# Side-chain replacements in a minibinder against NADH-quinone oxidoreductase subunit C

The binding site on NADH-quinone oxidoreductase subunit C from the Asgard group posed a mixed chemical problem. A strand edge offered backbone hydrogen bonds, while the neighboring helical and loop surfaces interspersed nonpolar side chains with charged ones. A binder had to cover the nonpolar patches without leaving polar groups buried and unpaired.

Target sequence: MSDKEEPGEHHPADREGHETEYELFDEIMNDNPDAVIEEGSYVHKQPRRVFIQVKKDKFRDFAKYLKEEQGVWQCSTLSGRDLGDDLQACYHFFLNDRNISLTARVNVPRDKPEYPSIVDLFPAFEYVENELYEMYGVVAVGLEKKHRVELPEDWPEDEHPLRKDWDDPRGVRERIKRPPVPSAKKEAQ

Starting minibinder, 67 residues: MRIISVKLRKDDDDGRFALLRVILEDDDGNYVMYAMPVSNREEMVRFLKNYFPDFFEEILEIVEKLQ

Predicted starting complex, target first:
Amino acid sequence: MSDKEEPGEHHPADREGHETEYELFDEIMNDNPDAVIEEGSYVHKQPRRVFIQVKKDKFRDFAKYLKEEQGVWQCSTLSGRDLGDDLQACYHFFLNDRNISLTARVNVPRDKPEYPSIVDLFPAFEYVENELYEMYGVVAVGLEKKHRVELPEDWPEDEHPLRKDWDDPRGVRERIKRPPVPSAKKEAQ
Amino acid sequence: MRIISVKLRKDDDDGRFALLRVILEDDDGNYVMYAMPVSNREEMVRFLKNYFPDFFEEILEIVEKLQ
């Protein structure tokens, strides 16, 4: 119905059942007015999930805030998306003291897809930031080692296989589409 | 949404660090990649339950067979 709501956004007029998430959400929005983008930041319908859209140029400041002010000790997962005009890096954090998953989303322009690396704050992201570059061409600026993590050494530097407009000239998608399907797997050992 | 690829790679040099990668295809045919460093199985299970509640058991079974 409404194009202006995020998919899965909780209805903000009724906070019952999501009080802890809204407490965190309000705190983050109040503490980071220069870094957050209100459009695209929301509490999810699923319990214990919060999404924060962050300006790319303030992303390091926001990540530092999470580490120092919100007690994030475990960074979890990095995901990527091709939105068309923008590419997106999604950093998934877990706030153990609150038992809430927080996703920080950073949009970068497709034609200049750069944002600051946070490996100095969270060293475990080094390989996954490299993997995001490999697969989507999103550049985490400040990352010292840009080397192949997954793709072969002779893979063309300008081909990023998870972008929407990659034409798959060598049939790579067919090879990665063959997951081992555990429960429906035929006996083919 | 469906699972396209699940891969777990350990750091060969010291073994303290593993990289879990899951690629999904959404209903529009776009690929979404999740990549996560994990230190142990407990951490991996927690992440899979959190990020893939509908696919948790399927992904975990795939990972167990790859080891």

All structures and effects on binding were computed predictions, and none was measured.

In the starting model, binder strand 3 paired with the target's strand edge at L78 and G80. Binder K7, R9 and R21 formed salt bridges with target E150, and binder helix 1 lay against target Q74, S76 and H92. Each variant was made from, and compared with, the best design up to that point, termed the parent sequence. Replacements always refer to the binder, and target residues are labeled as such.

## The paired strand and the start of strand 1

In this binder, Y34W, P37R and E61R together were predicted to boost binding. On strand 3, Y34 had rested against target T77 and S79, and the larger indole of W34 also reached target H92. R37 kept proline's contact with target A124 and added backbone hydrogen bonding to target S76, plausibly because arginine has the amide hydrogen that proline lacks. Position 61, on helix 2, engaged the target in neither form. The individual contributions were not separated here, and all three replacements were carried forward.

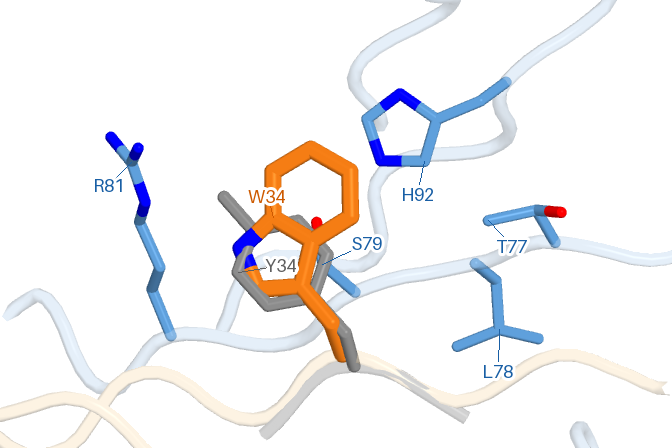
Y34W is shown with the old side chain in gray, the new one in orange, and target T77, L78, S79, R81 and H92 in blue. Dashes in these pictures mark polar contacts in a single prediction; a bond that most other predictions lack is treated as absent in the text.

When I4V was put into the binder, predicted affinity for the target held. On strand 1, isoleucine had only grazed target R178, whereas valine settled against target K177. Both side chains are β-branched and suit a strand, which may explain the tolerance. The parent sequence was retained.

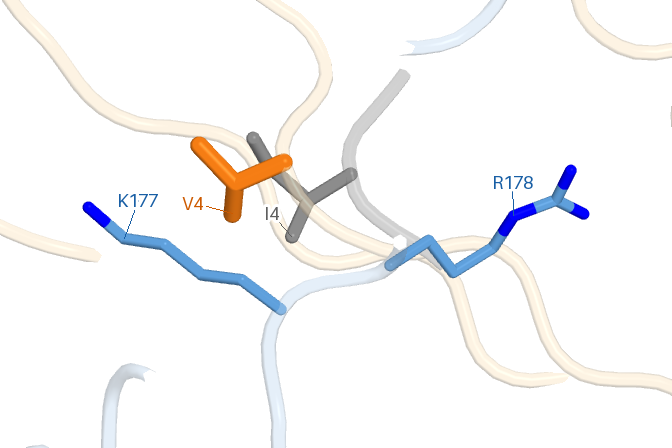
I4V is shown with target K177 and R178.

The modelled interaction made by the variant with S5G and M33F lost strength against the parent sequence. M33, on strand 3, had nestled among target E131, L132, M135, Y136 and L162. Phenylalanine preserved the backbone hydrogen bonds but lost target L132, suggesting that a rigid ring fitted this pocket less well than a flexible chain. Position 5 had no lasting contact before or after, although glycine could have loosened strand 1. Either replacement might have been responsible, and neither was kept.

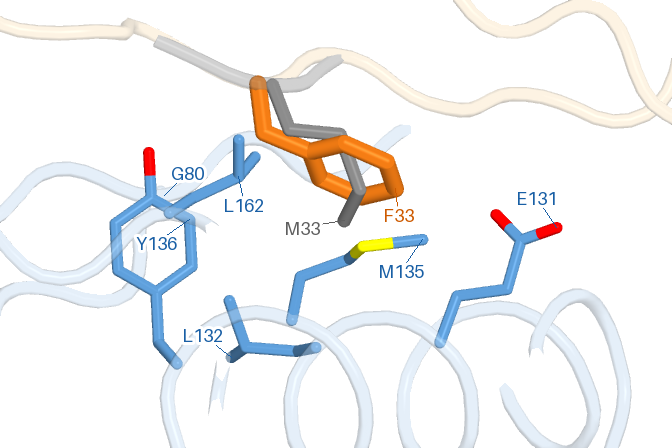
M33F is shown with target G80, E131, L132, M135, Y136 and L162.

## The surface around target Y127 and the binder's second helix

D11Y left the design a stronger predicted binder. The aspartate on strand 1 had scarcely reached target Y127. Tyrosine lay against that ring and formed a hydrogen bond to the backbone of target V149. The gain probably came from exchanging a short, charged group for a larger one able to cover an aromatic surface. D11Y entered the parent sequence.

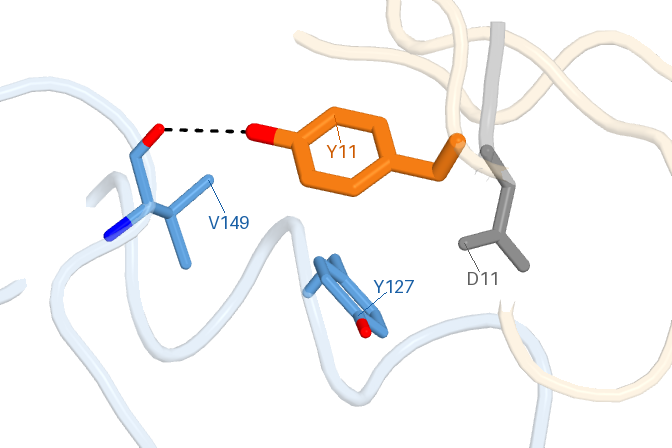
D11Y is shown with target Y127 and V149.

In this binder, the combination of F55V, E58G and L66R reduced predicted binding. None of these positions, in a loop and helix 2, held a persistent target contact before or after, although N30 lost its contact with target K164. The direct contacts therefore explained little. A smaller hydrophobic residue, a helical glycine or a new charge might each have disturbed the binder's own fold. The variant was discarded.

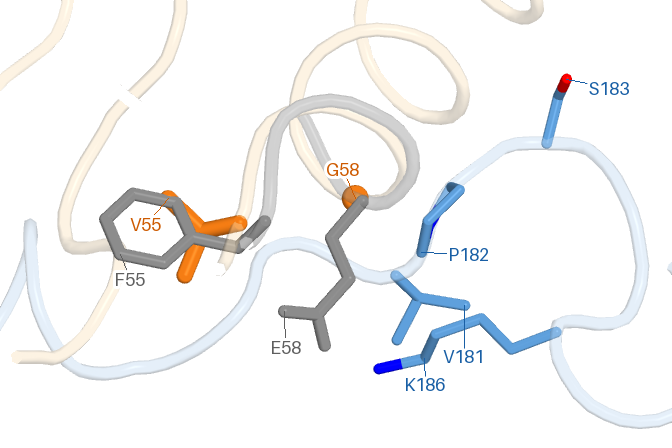
E58G and F55V are shown with target V181, P182, S183 and K186.

When F17Q and I23E were introduced together, computed affinity fell sharply. Both put polar groups in place of nonpolar ones on strand 2. Q17 gave up phenylalanine's contact with target Y127, while E23 lost isoleucine's contact with target L162 and only brushed target M135 and I176. L19 also parted from target Y127, and Y31 from target L162. Erosion of both hydrophobic patches was a likely cause, though the share of each was unresolved. Neither replacement was kept.

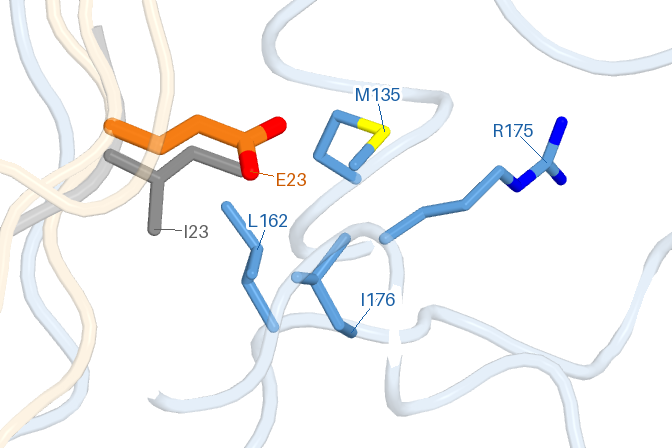
I23E is shown with target M135, L162, R175 and I176.

The predicted interaction of the variant with Y11I and F17L kept about the strength of the parent sequence. I11 still covered target Y127 but lacked the hydrogen bond to target V149, and L17 no longer reached target Y127. This suggested that nonpolar bulk mattered more than the hydroxyl at position 11, and that the F17 contact was dispensable in this setting. Y11 and F17 remained in the parent sequence.

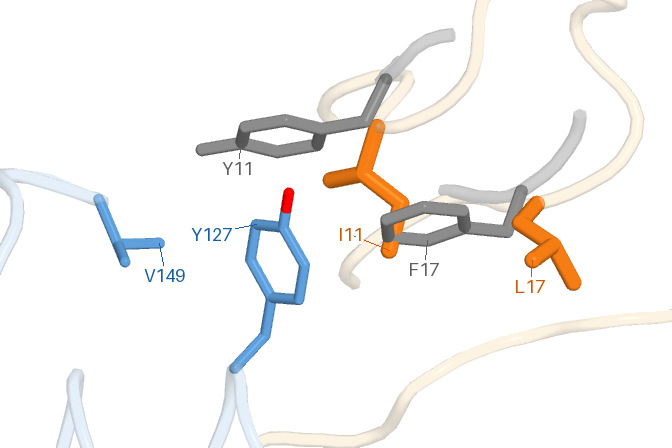
Y11I and F17L are shown with target Y127 and V149.

## The binder's sheet and first helix

I4V and R46F together left the design a stronger binder in the model. I4 had been at the edge of contact with target I176, whereas V4 rested against both target I176 and K177. On helix 1, R46 had lacked a stable partner, but F46 met target F94, and Y51 gained a contact with target T77. Burial of aromatic surface offered a plausible explanation, since I4V alone had been neutral in an earlier parent sequence, but R46F was not tested alone. Both replacements were carried forward.

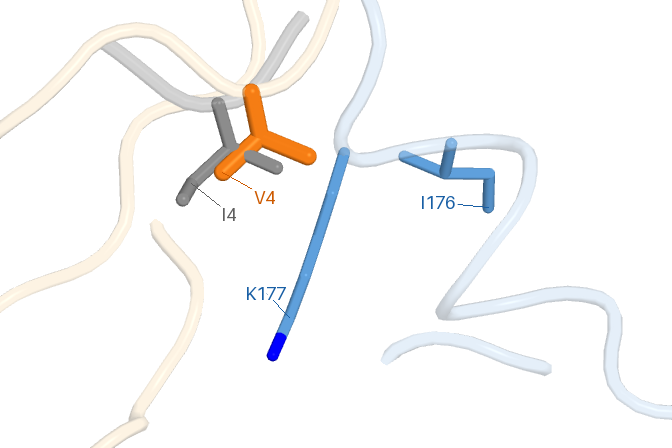
I4V is shown with target I176 and K177.

In this binder, I3V did not appreciably alter predicted binding. Neither side chain at this strand 1 position engaged the target, so removing a methyl group presumably mattered little. The replacement was not adopted.

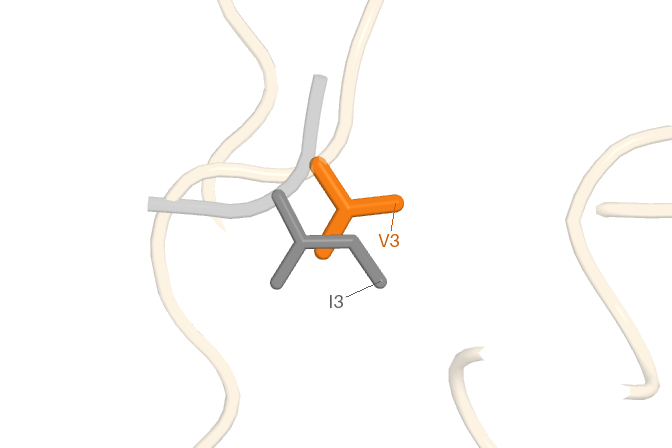
I3V is shown with no target residue close enough to be drawn.

When L19I was put into the binder, expected affinity held. Leucine on strand 2 had contacted target Y127, and isoleucine touched target V128 as well. Meanwhile, R21 lost its close packing with target E131. The gain and loss may have offset each other, and L19 was retained.

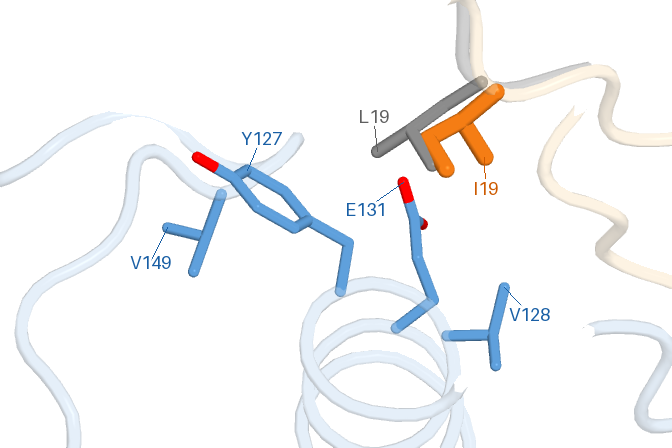
L19I is shown with target Y127, V128, E131 and V149.

The interaction made by the Y51H variant kept roughly the computed strength of the parent sequence. Histidine preserved tyrosine's contacts from helix 1 to target T77 and H92 and added a hydrogen bond to target R49. That bond brought no evident benefit, perhaps because it merely replaced bonds to water. Y51 stayed in place.

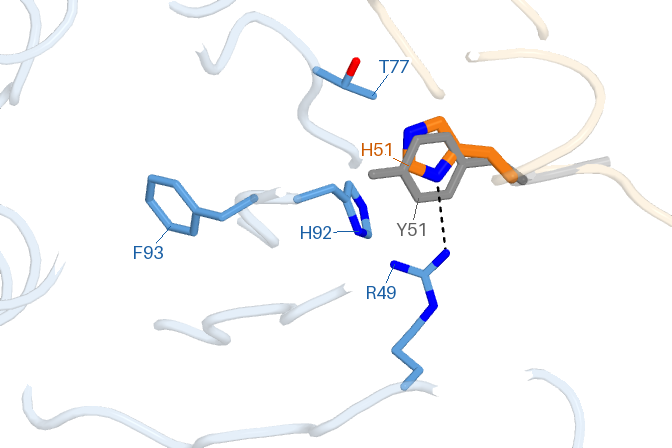
Y51H is shown with target R49, T77, H92 and F93.

V32E combined with Y51H left the design an about equally good predicted binder. H51 made the same contacts as it had alone. On strand 3, glutamate lay against target R81 just as valine had, and no salt bridge appeared despite their opposite charges. Proximity to arginine was apparently insufficient to give the acid an advantage. Neither replacement was adopted.

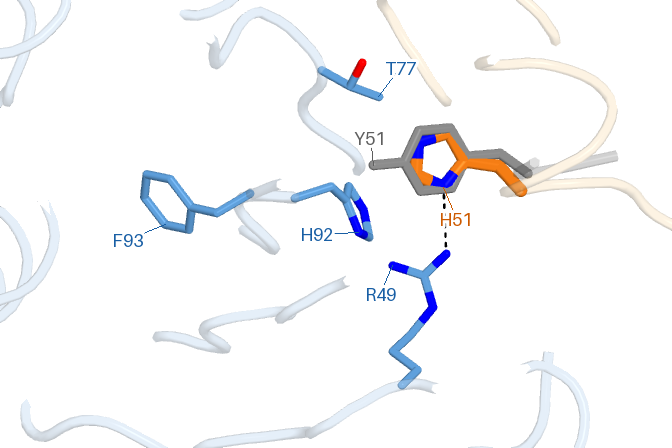
Y51H in this variant is shown with target R49, T77, H92 and F93.

## Helix 2 and the target's proline-rich tail

In this binder, K65A was predicted to leave binding essentially unaltered. Neither lysine nor alanine at this helix 2 position maintained contact with the target, and both suit a helix. V4 lost its contact with target K177 at no apparent cost. The parent sequence was unchanged.

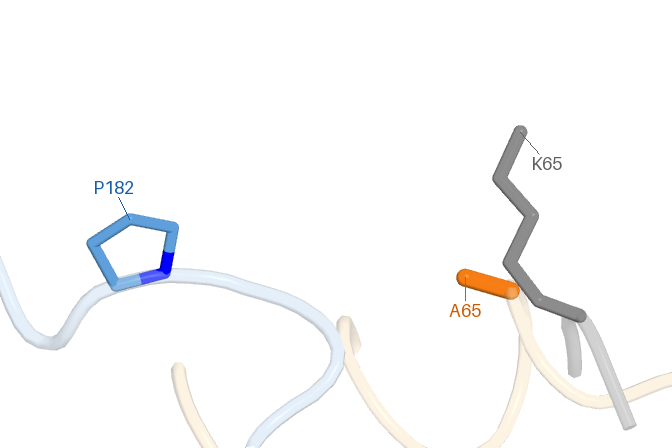
K65A is shown with target P182.

When I62M was introduced, modelled affinity also held. Isoleucine on helix 2 had only skimmed target P180, and methionine found no lasting partner, so there was probably little to lose. V4 again separated from target K177. I62 was retained.

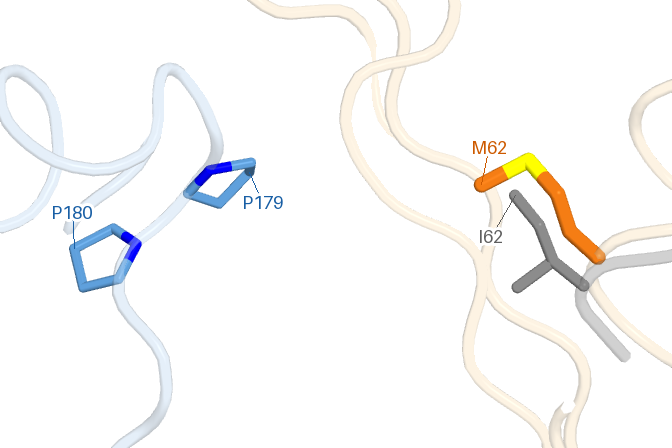
I62M is shown with target P179 and P180.

## The center of the interface and its flanks

The predicted interaction of the variant with L19M, A35W and N50S lost a great deal of strength against the parent sequence. On strand 3, the small A35 had sat against target V128. Tryptophan kept that contact and the backbone bond to target L78, added packing with target L78, E131 and L132, and formed a hydrogen bond to target E131. R9 also gained a hydrogen bond to target Y127.

However, M19 and F17 both lost contact with target Y127, and R21 no longer lay closely against target E131 and E150. On helix 1, S50 gave up asparagine's hydrogen bond to target S101. The bulky indole may have wedged strand 2 away from the target, although the other replacements could also have contributed. None was kept.

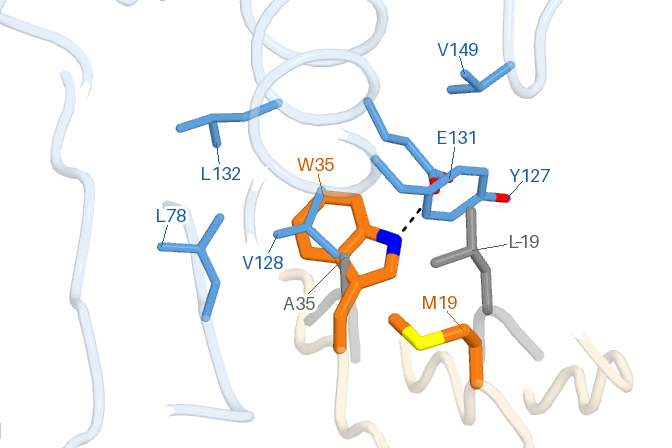
A35W and L19M are shown with target L78, Y127, V128, E131, L132 and V149.

R2A, S5R and F46E together left the design a weaker predicted binder. On strand 1, A2 lost only a marginal contact with target K177. R5 formed a salt bridge with target E150 and firmed up serine's glancing contact with target I176. E46, however, no longer met target F94, and Y51 parted from target T77. Lost packing along helix 1 may have outweighed the new salt bridge, but no replacement was isolated. The variant was discarded.

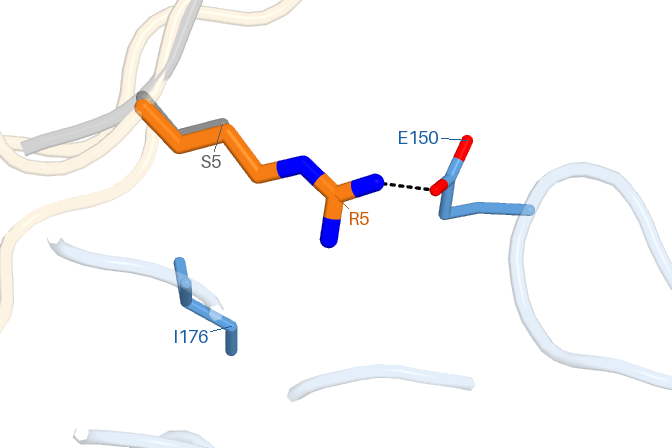
S5R is shown with target E150 and I176.

In this binder, the reversion W34Y reduced predicted binding. Tryptophan had spanned target T77, S79 and H92, whereas tyrosine retained only target S79. V4 also lost its contact with target K177, and R21 its salt bridge to target E131. This single replacement isolated a contribution from W34, probably reflecting the indole's broader coverage of the target's sheet. W34 was retained.

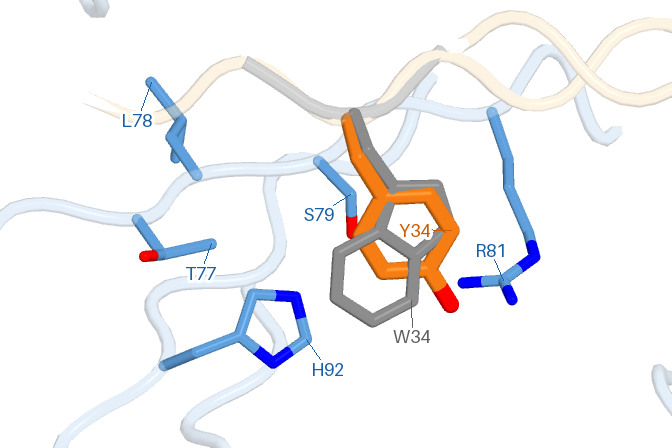
W34Y is shown with target T77, L78, S79, R81 and H92.

## The whole interface

The best design carried I4V, D11Y, Y34W, P37R, R46F and E61R. It was predicted to bind far better than the starting design, and its interface was modelled with confidence.

Final sequence: MRIVSVKLRKYDDDGRFALLRVILEDDDGNYVMWAMRVSNREEMVFFLKNYFPDFFEEILRIVEKLQ

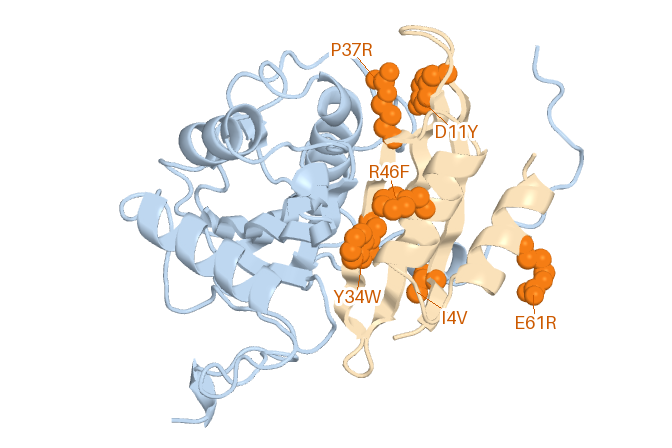
The final complex is shown with the target in pale blue, the binder in pale orange, and side chains that differ from the start as orange spheres.

The predictions favored a binder strand paired with the backbone of target S76, L78 and G80. Along that strand, tryptophan at position 34 had the most direct support. Flexible methionine at 33, small alanine at 35 and a residue with a free backbone amide at 37 were supported only by combined replacements.

Around this center, the predictions favored a sizeable hydrophobic side chain at position 11 against target Y127. They were also consistent with a preference for an aromatic residue at 46 against target F94 and an aliphatic one at 23 against target L162. K7 and R21, which were never replaced, complemented the acidic patch formed by target E131 and E150.

Additional polar contacts did not reliably improve predicted binding, and conservative changes at the periphery were largely neutral. The combinations to avoid, according to the predictions, were those that put bulky rings at 33 or 35, made the hydrophobic contact positions polar, or introduced glycine into the binder's strands and helices.